# Minibinder variants against Testis-expressed protein 30

Target, Testis-expressed protein 30: MSHTEVKLKIPFGNKLLDAVCLVPNKSLTYGIILTHGASGDMNLPHLMSLASHLASHGFFCLRFTCKGLNIVHRIKAYKSVLNYLKTSGEYKLAGVFLGGRSMGSRAAASVMCHIEPDDGDDFVRGLICISYPLHHPKQQHKLRDEDLFRLKEPVLFVSGSADEMCEKNLLEKVAQKMQAPHKIHWIEKANHSMAVKGRSTNDVFKEINTQILFWIQEITEMDKKCH

Starting minibinder: GFTKKQQDFGDFMFQFFIEFLGNNGKHLTKKDIDLIWKLILEAYQRAKDKGELDDYIEFTYEFESNEEFLKVFSKILN

This is the structural model for those sequences.
């Protein structure tokens, strides 16, 4: 086994958030926080697949569940998870990437753009958005892009070219206006759920996971050179 | 009219159903999307007319499962 699974309960107000960590058997330097969209939980097949893939390459991976449809609530929960990892001392991470699927990626983006600067604190290293829900399918003129323009750390978008909640041309225009370094990887013909006619689910997951791993490795290799 | 919070809530409900149906293998057409939106607006209006809208909004912070959520939503539409 390339990693150990650890189940956690993370305090959040009067509640406990369910979380699972995959702890690599190798040295721990970077982690990734992942959460689900509006209707799932931390055990969504792709989130499990991604976390396992990253952990097998030496990255600490935390998945968590936050039920609810209120984006403000989701952001607060995500902040609690980040603060837990920041202050725990158990894992001694040099930094983390924030990420999520759909609504979860919006929460991650908002957390990243509202991080208070601390002396020498570069703990959050980047943002991973899977199927970022840029707009309502019937309201393409109302973009959910305000937080994206405030980001300064690198951002990876992995999105379906047929995503009904994220038109390709609109995301490309938004990204070109962002001050943060960015990369968009398009999954050809994939919808919001990353389904592609004629491709198996696992085949699509492998493409997504490969792109995320390469991008994280690029960022973490740059950190080693820029001490 | 509806407050911004209530309008945002309706939008999040829609996002829930798009993700839920997609996660269960449904390929949604434009007609499916229109119908889902109409049903959400109908449920919203019925909850408002009964004076239960704020209770329903609070429920979205605390539901335990997708099944619990769907039962409540279906009950409103009956």
């Amino acid at each position: 086994m390339s990693h150990t699974e650890v189940k956690l309960k993370i305090p959040f107000g009067n509640k406990l958030l369910d979380a699972v960590c995959l702890v690599p058997n190798k040295s721990l330097t970077y982690g990734i926080i992942l959460t689900h969209g509006a209707s799932g939980d931390m055990n969504l097949p792709h989130l499990m697949s991604l976390a396992s893939h990253l952990a097998s390459h030496g990255f600490f991976c935390l998945r968590f569940t936050c039920k609810g449809l209120n984006i403000v609530h989701r952001i607060k929960a995500y902040k609690s998870v980040l603060n837990y990892l920041k202050t725990s001392g158990e894992y001694k991470l040099a930094g983390v990437f924030l990420g999520g699927r759909s609504m979860g990626s919006r929460a991650a983006a908002s957390v990243m753009c509202h991080i208070e600067p601390d002396d020498g604190d570069d703990f959050v290293r980047g943002l991973i958005c899977i199927s970022y829900p840029l707009h309502h399918p019937k309201q393409q003129h109302k973009l959910r892009d305000e937080d994206l323009f405030r980001l300064k750390e690198p951002v990876l978008f992995v999105s379906g070219s047929a995503d009904e909640m994220c038109e390709k041309n609109l995301l490309e225009k938004v990204a070109q206006k962002m001050q943060a370094p960015h990369k968009i990887h398009w999954i050809e013909k994939a919808n919001h759920s990353m389904a592609v006619k004629g491709r198996s689910t696992n085949d699509v997951f492998k493409e997504i996971n490969t792109q995320i791993l390469f991008w994280i490795q690029e960022i973490t290799e740059m950190d080693k050179k820029c001490h | 009219g509806f407050t911004k919070k209530q309008q945002d809530f309706g939008d999040f409900m829609f996002q829930f159903f798009i993700e839920f149906l997609g996660n269960n293998g449904k390929h949604l057409t434009k007609k499916d999307i229109d119908l889902i939106w109409k049903l959400i607006l109908e449920a919203y209006q019925r909850a408002k007319d009964k004076g239960e809208l704020d209770d329903y909004i609070e429920f979205t912070y605390e539901f335990e499962s997708n099944e619990e959520f769907l039962k409540v939503f279906s009950k409103i539409l009956n």

All structures are computer models, and every effect on binding is a prediction that no experiment has checked.

## 1. F14->D and W37->Y

The starting design serves as the first baseline. Binder F14, in helix 1, rests against the target loop residues H136 and P137, while binder W37, in helix 2, only grazes H136. The predicted effect of F14->D with W37->Y is strongly negative, and the baseline stands. The variant cannot be placed reliably on the target. A carboxylate is probably a poor partner for the histidine and proline rings, although the two mutations are not separated here.

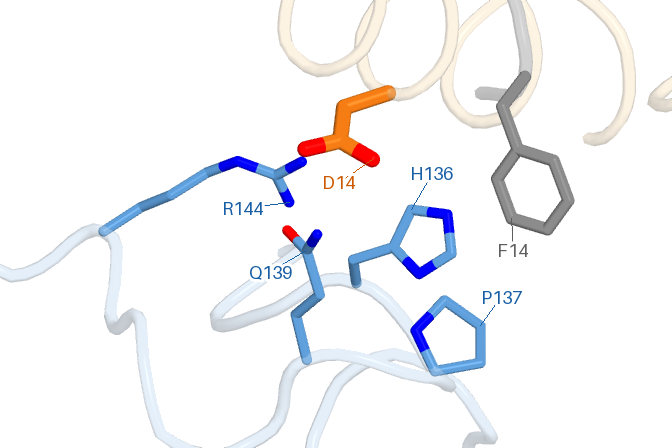
F14->D overlaid on the baseline pose, with the old side chain in gray, the new one in orange and target H136, P137, Q139 and R144 in blue. These views use one predicted model apiece and draw its polar contacts as dashes; the discussion ignores those that don't recur across predictions.

## 2. F14->Q

F14->Q alone puts a neutral amide where the binder's phenyl ring meets target H136 and P137. The variant is inferior by the score and is set aside. Its modeled position is uncertain. Since glutamine adds no charge, the likely cost is the loss of nonpolar surface against this loop.

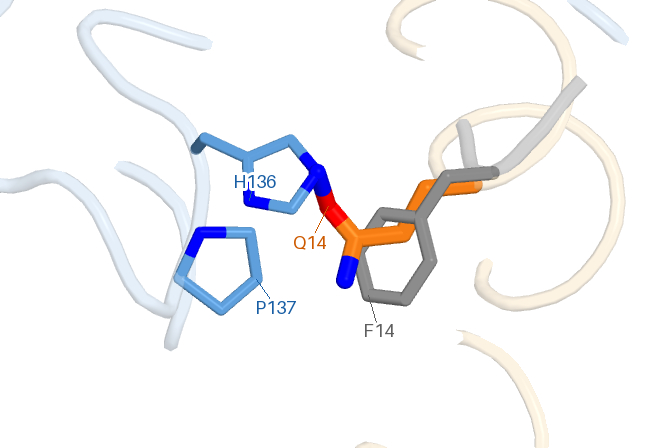
F14->Q beside target H136 and P137.

## 3. F14->Q and N66->S

F14->Q again replaces the ring at target H136 and P137, now joined by N66->S in binder helix 4, where the asparagine lightly touches target S39. This pair is far inferior to the baseline by the score, and no dependable pose emerges. The drop exceeds that of F14->Q alone, which suggests that serine adds a penalty, perhaps because it falls short of the S39 loop.

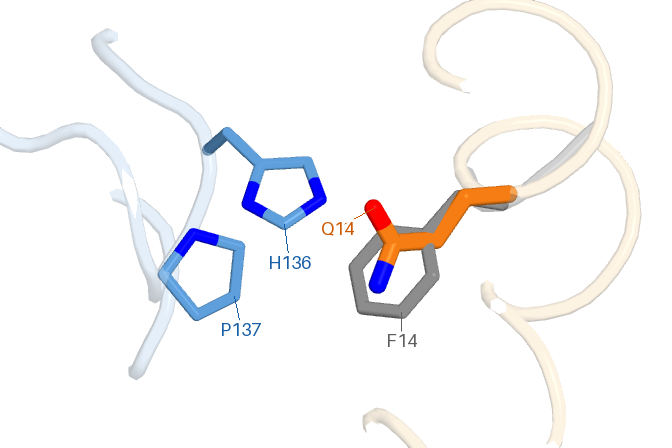
F14->Q superimposed on the baseline pose, near target H136 and P137.

## 4. E19->L, W37->Q, T60->Y and F63->L

Binder E19, in helix 1, lies against target G37 and A38 and hydrogen-bonds to the A38 backbone and to S102. Binder W37 skims target H136, T60 in helix 3 meets target L69 through packing and a backbone hydrogen bond, and the binder's loop residue F63 covers target G68 and L69.

Together, E19->L, W37->Q, T60->Y and F63->L have a large negative predicted effect and are discarded. The model finds no convincing placement. Leucine cannot make the glutamate's hydrogen bonds, a plausible cause, but any of the four mutations may contribute.

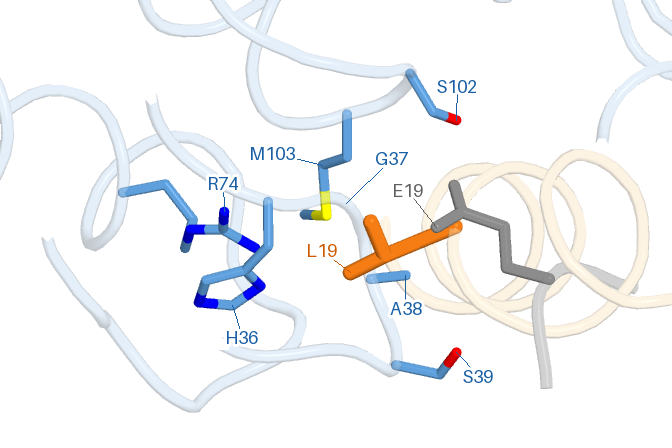
E19->L overlaid on the baseline pose, among target residues including G37, A38, S39 and S102.

## 5. E19->F

E19->F by itself exchanges the binder carboxylate bonded to target A38 and S102 for an aromatic ring. By the score the result is far inferior, so E19 stays. No trustworthy complex is obtained. This site appears to need a hydrogen-bond acceptor, and a bulky nonpolar group would leave the target's polar groups without a partner.

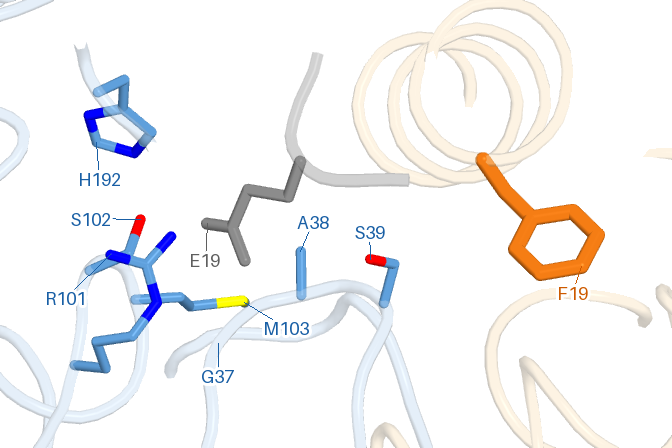
E19->F placed on the baseline pose, near target G37, A38, R101, S102 and H192.

## 6. E19->I and D34->S

E19->I brings a branched aliphatic side chain to the position facing target A38 and S102. D34->S, in binder helix 2, replaces an aspartate that forms a salt bridge with target K138. The predicted effect is sharply negative, leaving the baseline as it is. The binding mode is unresolved. Losing the E19 hydrogen bonds could account for this, so the cost of removing the salt bridge remains unknown.

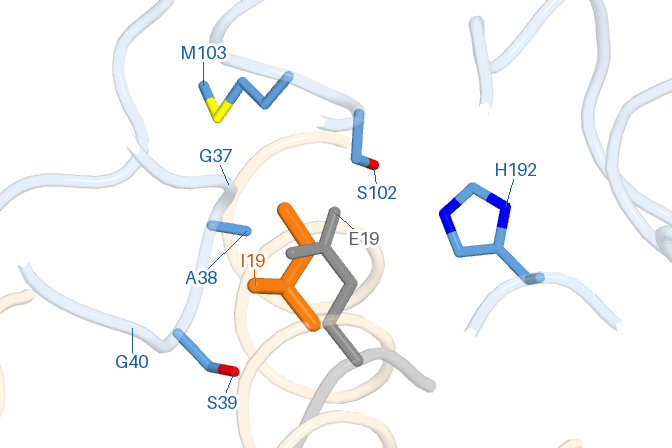
E19->I superimposed on the baseline pose, beside target G37, A38, S39, S102 and H192.

## 7. Y61->D and N66->D

Binder Y61, in helix 3, leans on target N70, and binder N66 has only marginal contact with target S39. With Y61->D and N66->D, the design is far superior by the score and becomes the baseline.

D61 stays against target N70 and now hydrogen-bonds to it. D66 settles against target S39, hydrogen-bonds to it and to the G40 backbone, and forms a salt bridge with K67. Binder F12 and E62 gain contact with target R106 and K15, respectively, while binder I18 and I33 part from target M165 and P137. Short carboxylates probably suit the hydrogen-bond donors and positive charge of these loops, though the share of each mutation is unknown.

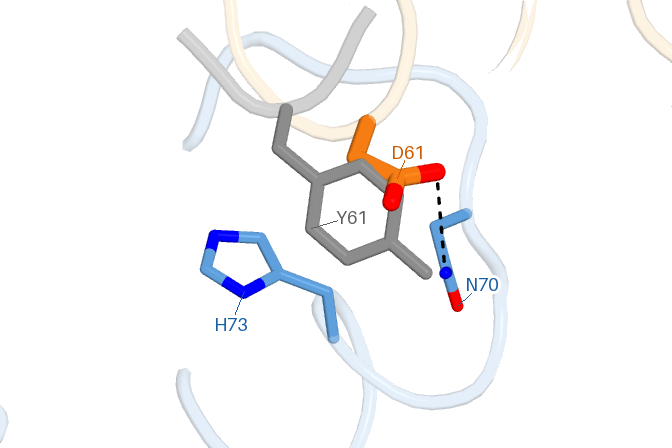
Y61->D next to target N70 and H73.

## 8. H27->M and F69->H

H27->M alters a binder loop residue that brushes target N191 and A195, and F69->H alters a helix 4 residue resting on target L69. The predicted effect is positive, and both mutations are carried forward.

M27 lies along target A195 and K197, while H69 keeps the contact with target L69. Binder M13 also reaches that leucine, and binder F14 and I18 meet target M165, although the losses include the backbone hydrogen bond of binder T60. Flexible methionine may fit the alanine methyl and the lysine's aliphatic stem better than histidine does, but its effect is not isolated.

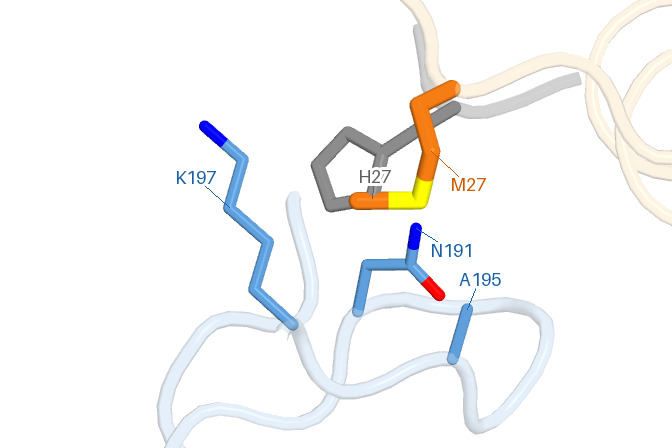
H27->M with target N191, A195 and K197.

## 9. F14->M and F16->V

F14->M and F16->V replace two rings in binder helix 1, the first touching target H136, P137 and M165 and the second target A38, S39 and L69. The pair proves far inferior by the score and is dropped.

M14 retains H136 and P137, whereas V16 reaches only A38. Binder Q15 loses its hydrogen bond to target S102, and binder E19 its bond to target H192. Valine may underfill the space and unsettle the neighboring polar contacts, though methionine could share the responsibility.

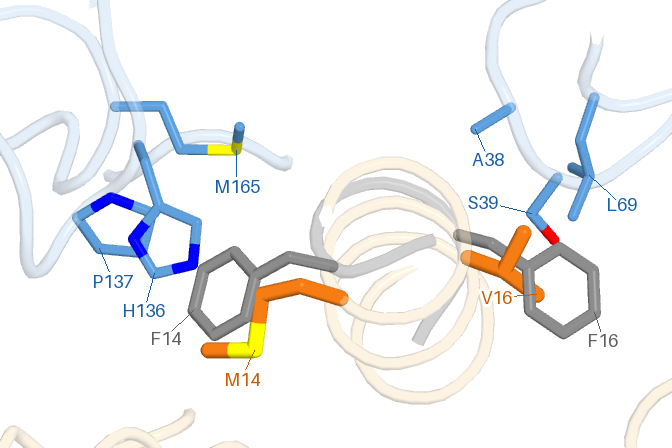
F14->M and F16->V among target A38, S39, L69, H136, P137 and M165.

## 10. Y44->M

Binder Y44 sits in helix 2 without any persistent contact with the target. Y44->M has a negative predicted effect, and the baseline is unchanged. The methionine likewise stays off the interface, yet binder M13 loses target L69, and binder E19 loses both its packing and its hydrogen bond with target H192. An indirect shift in the binder's helices is possible, but no direct contact explains the result.

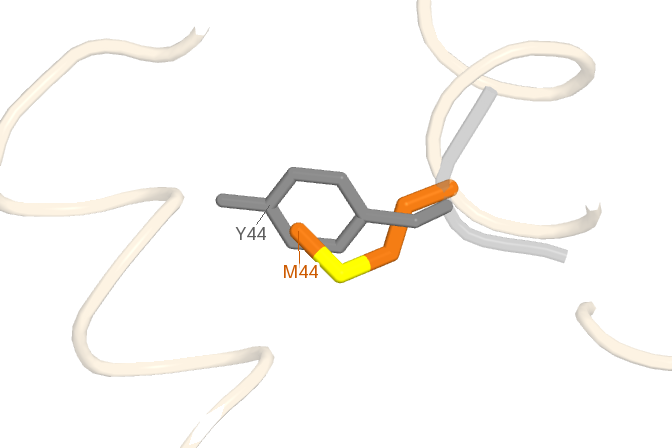
Y44->M with the earlier binder laid onto the new pose and no target residue near enough to draw.

## 11. K5->L and D66->L

K5->L changes a helix 1 lysine that scarcely reaches target N70. D66->L changes the binder aspartate bonded to target S39, G40 and K67. The predicted effect is heavily negative, and neither mutation is kept. The variant has no well-defined position on the target. Leucine's side chain offers neither hydrogen bonds nor charge, making position 66 the likelier source of the loss, although K5->L is not tested alone.

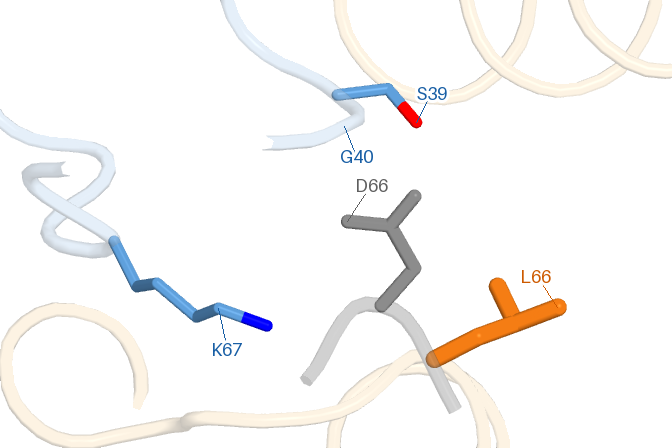
D66->L beside target S39, G40 and K67.

## 12. F9->L, F14->L, I36->M and F63->A

In binder helix 1, F9 contacts target L69, and F14 contacts target H136, P137 and M165. Binder I36, in helix 2, has no consistent target partner, and binder F63 now only skims target K67. Combining F9->L, F14->L, I36->M and F63->A gives a design that is superior by the score and takes over as the baseline.

L9 holds target L69, and L14 holds H136 and P137 but not M165. M36 and A63 remain peripheral. Binder F12 moves from target I71 to A38 and G68, binder M13 leaves target L69, and binder D11 trades its salt bridge with target R144 for contact with H136. Position 14 thus seems to need nonpolar packing without requiring a ring. The contacts do not single out a cause for the gain.

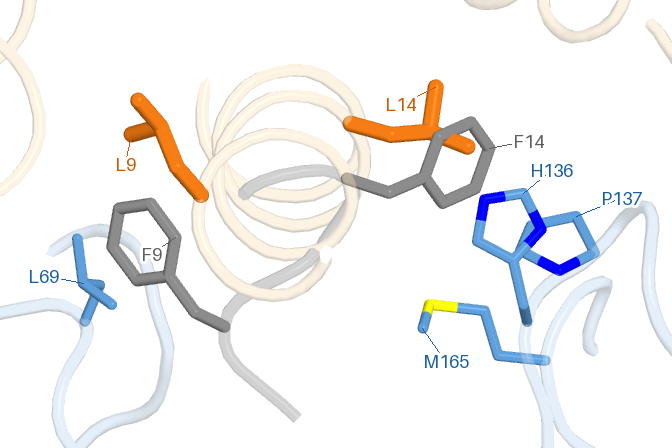
F14->L and F9->L with target L69, H136, P137 and M165.

## 13. I57->W

I57->W enlarges a binder helix 3 residue at the fringe of target L69. The predicted effect is about neutral, so the baseline keeps isoleucine. Tryptophan spreads over target L69 and N70, while binder D61 loses its packing against L69. The added contact may simply offset the lost one.

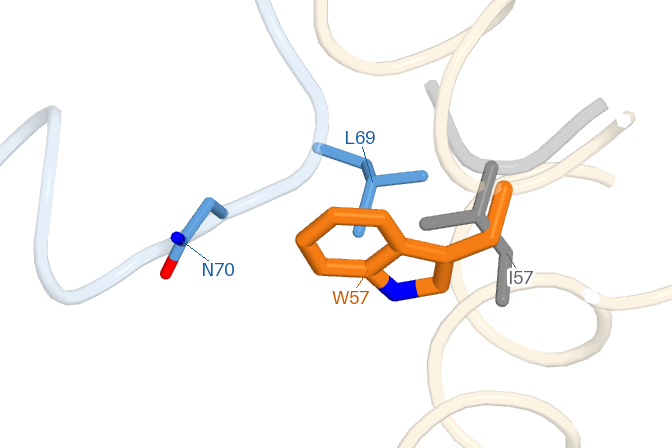
I57->W near target L69 and N70.

## 14. Y44->M

Y44->M is now applied to the baseline from trial 12, where the helix 2 tyrosine still lacks a lasting target contact. This time the predicted effect is positive, and the mutation joins the baseline.

M44 makes no stable contact either, and binder M27 loses touch with target V196 and K197, so the interface does not explain the gain. The contrast with trial 10 suggests a dependence on the four intervening mutations, possibly through packing inside the binder.

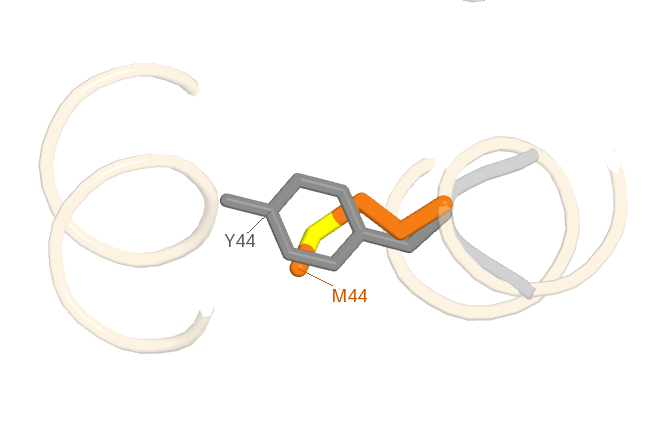
Y44->M, with no target residue close enough to be shown.

## 15. M27->I and D34->Y

Binder M27 rests on target A195, and binder D34 lies against target K138 in a salt bridge. The variant with M27->I and D34->Y is roughly level with the baseline by the score and is not adopted. I27 preserves the A195 contact, Y34 lies across target P137 and K138, and binder D11 leaves target H136. Aromatic packing may compensate for the missing charge pair, with isoleucine standing in for methionine.

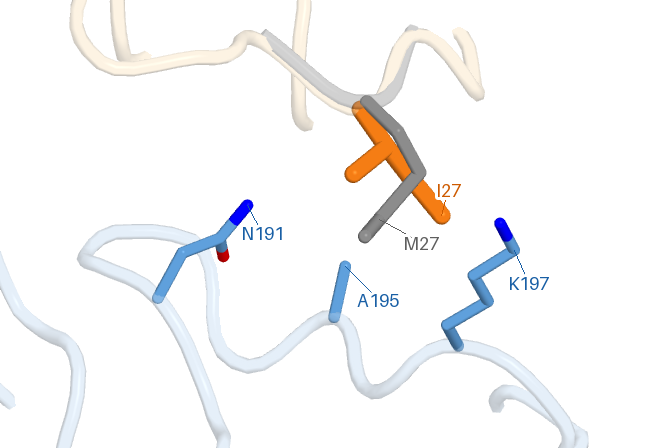
M27->I alongside target N191, A195 and K197.

## 16. E19->Y and M27->Y

Binder E19 now nestles against target G37, A38 and H192, with hydrogen bonds to S102 and to the backbone of A38 and S39. Binder M27 touches target A195. E19->Y with M27->Y is far inferior by the score, and the baseline holds.

Y19 contacts target G37, S39, L44 and R101 without reproducing those hydrogen bonds, and Y27 makes only glancing contact. Binder F20 gains a backbone hydrogen bond to target S39, but binder Q15 and D61 lose their bonds to target S102 and the L69 backbone, respectively. As in trial 5, a ring seems unable to replace the carboxylate, although Y27 may add to the loss.

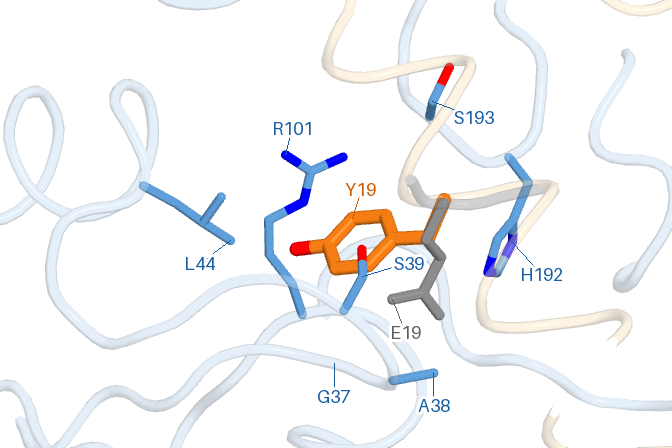
E19->Y among target G37, A38, S39, L44, R101, H192 and S193.

## 17. I18->W, F20->V, D61->E and D66->S

In binder helix 1, I18 touches target H192 and bonds through its backbone to S193, while F20 grazes target S39. Binder D61 hydrogen-bonds to the target backbone at L69 and N70, and binder D66 engages target S39, G40 and K67.

The predicted effect of I18->W, F20->V, D61->E and D66->S is strongly negative, and the set is rejected. The model yields no reliable arrangement. Serine cannot keep the salt bridge, glutamate may overreach, and tryptophan may crowd H192, but these possibilities cannot be told apart.

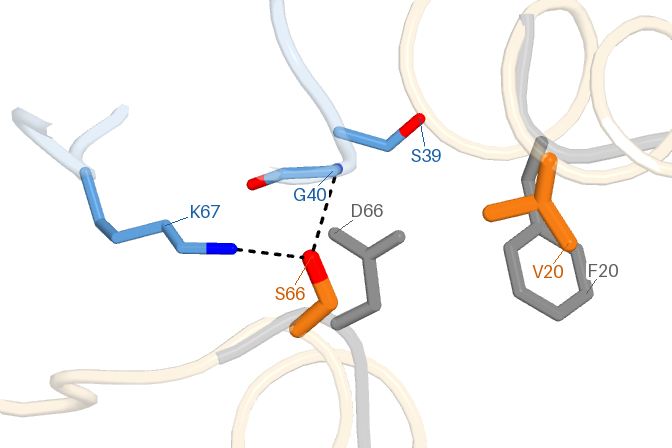
D66->S and F20->V with target S39, G40 and K67.

## The best design and what the predictions favor

The best design is the baseline from trial 14, which is far superior to the start by the score and has a confidently modeled interface. It carries F9->L, F14->L, H27->M, I36->M, Y44->M, Y61->D, F63->A, N66->D and F69->H.

Final sequence: GFTKKQQDLGDFMLQFFIEFLGNNGKMLTKKDIDLMWKLILEAMQRAKDKGELDDYIEFTDEAESDEEHLKVFSKILN

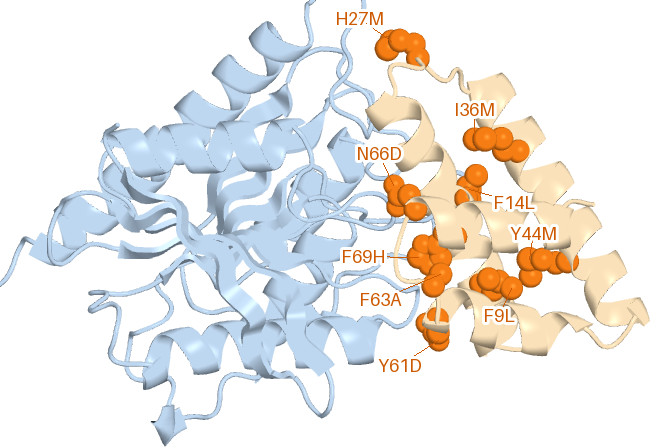
The whole final complex, with the target in pale blue, the binder in pale orange and side chains that differ from the start as orange spheres.

The predictions favor carboxylates matched to the target's loops. Binder E19 hydrogen-bonds to the target backbone at A38 and S39 and, along with binder Q15, to target S102. Every variant that replaces it with an aliphatic or aromatic residue fares far worse. Aspartates at binder positions 61 and 66 are favored as a pair, the first facing the backbone of target L69 and N70 and the second facing target S39, G40 and K67.

Around these polar anchors, the models favor nonpolar packing. Binder position 14 accepts leucine or phenylalanine against target H136 and P137, binder F12 and F16 cover the area around target A38, and methionine or isoleucine at position 27 meets target A195. Positions 34 and 57 appear more tolerant, and the value of methionine at position 44 depends on the rest of the sequence.

For predicted binding, the changes to avoid are a hydrophobic residue at position 19 and a polar or acidic one at 14. Combined mutations also argue, less directly, against shrinking F16 or giving up the carboxylate at 66.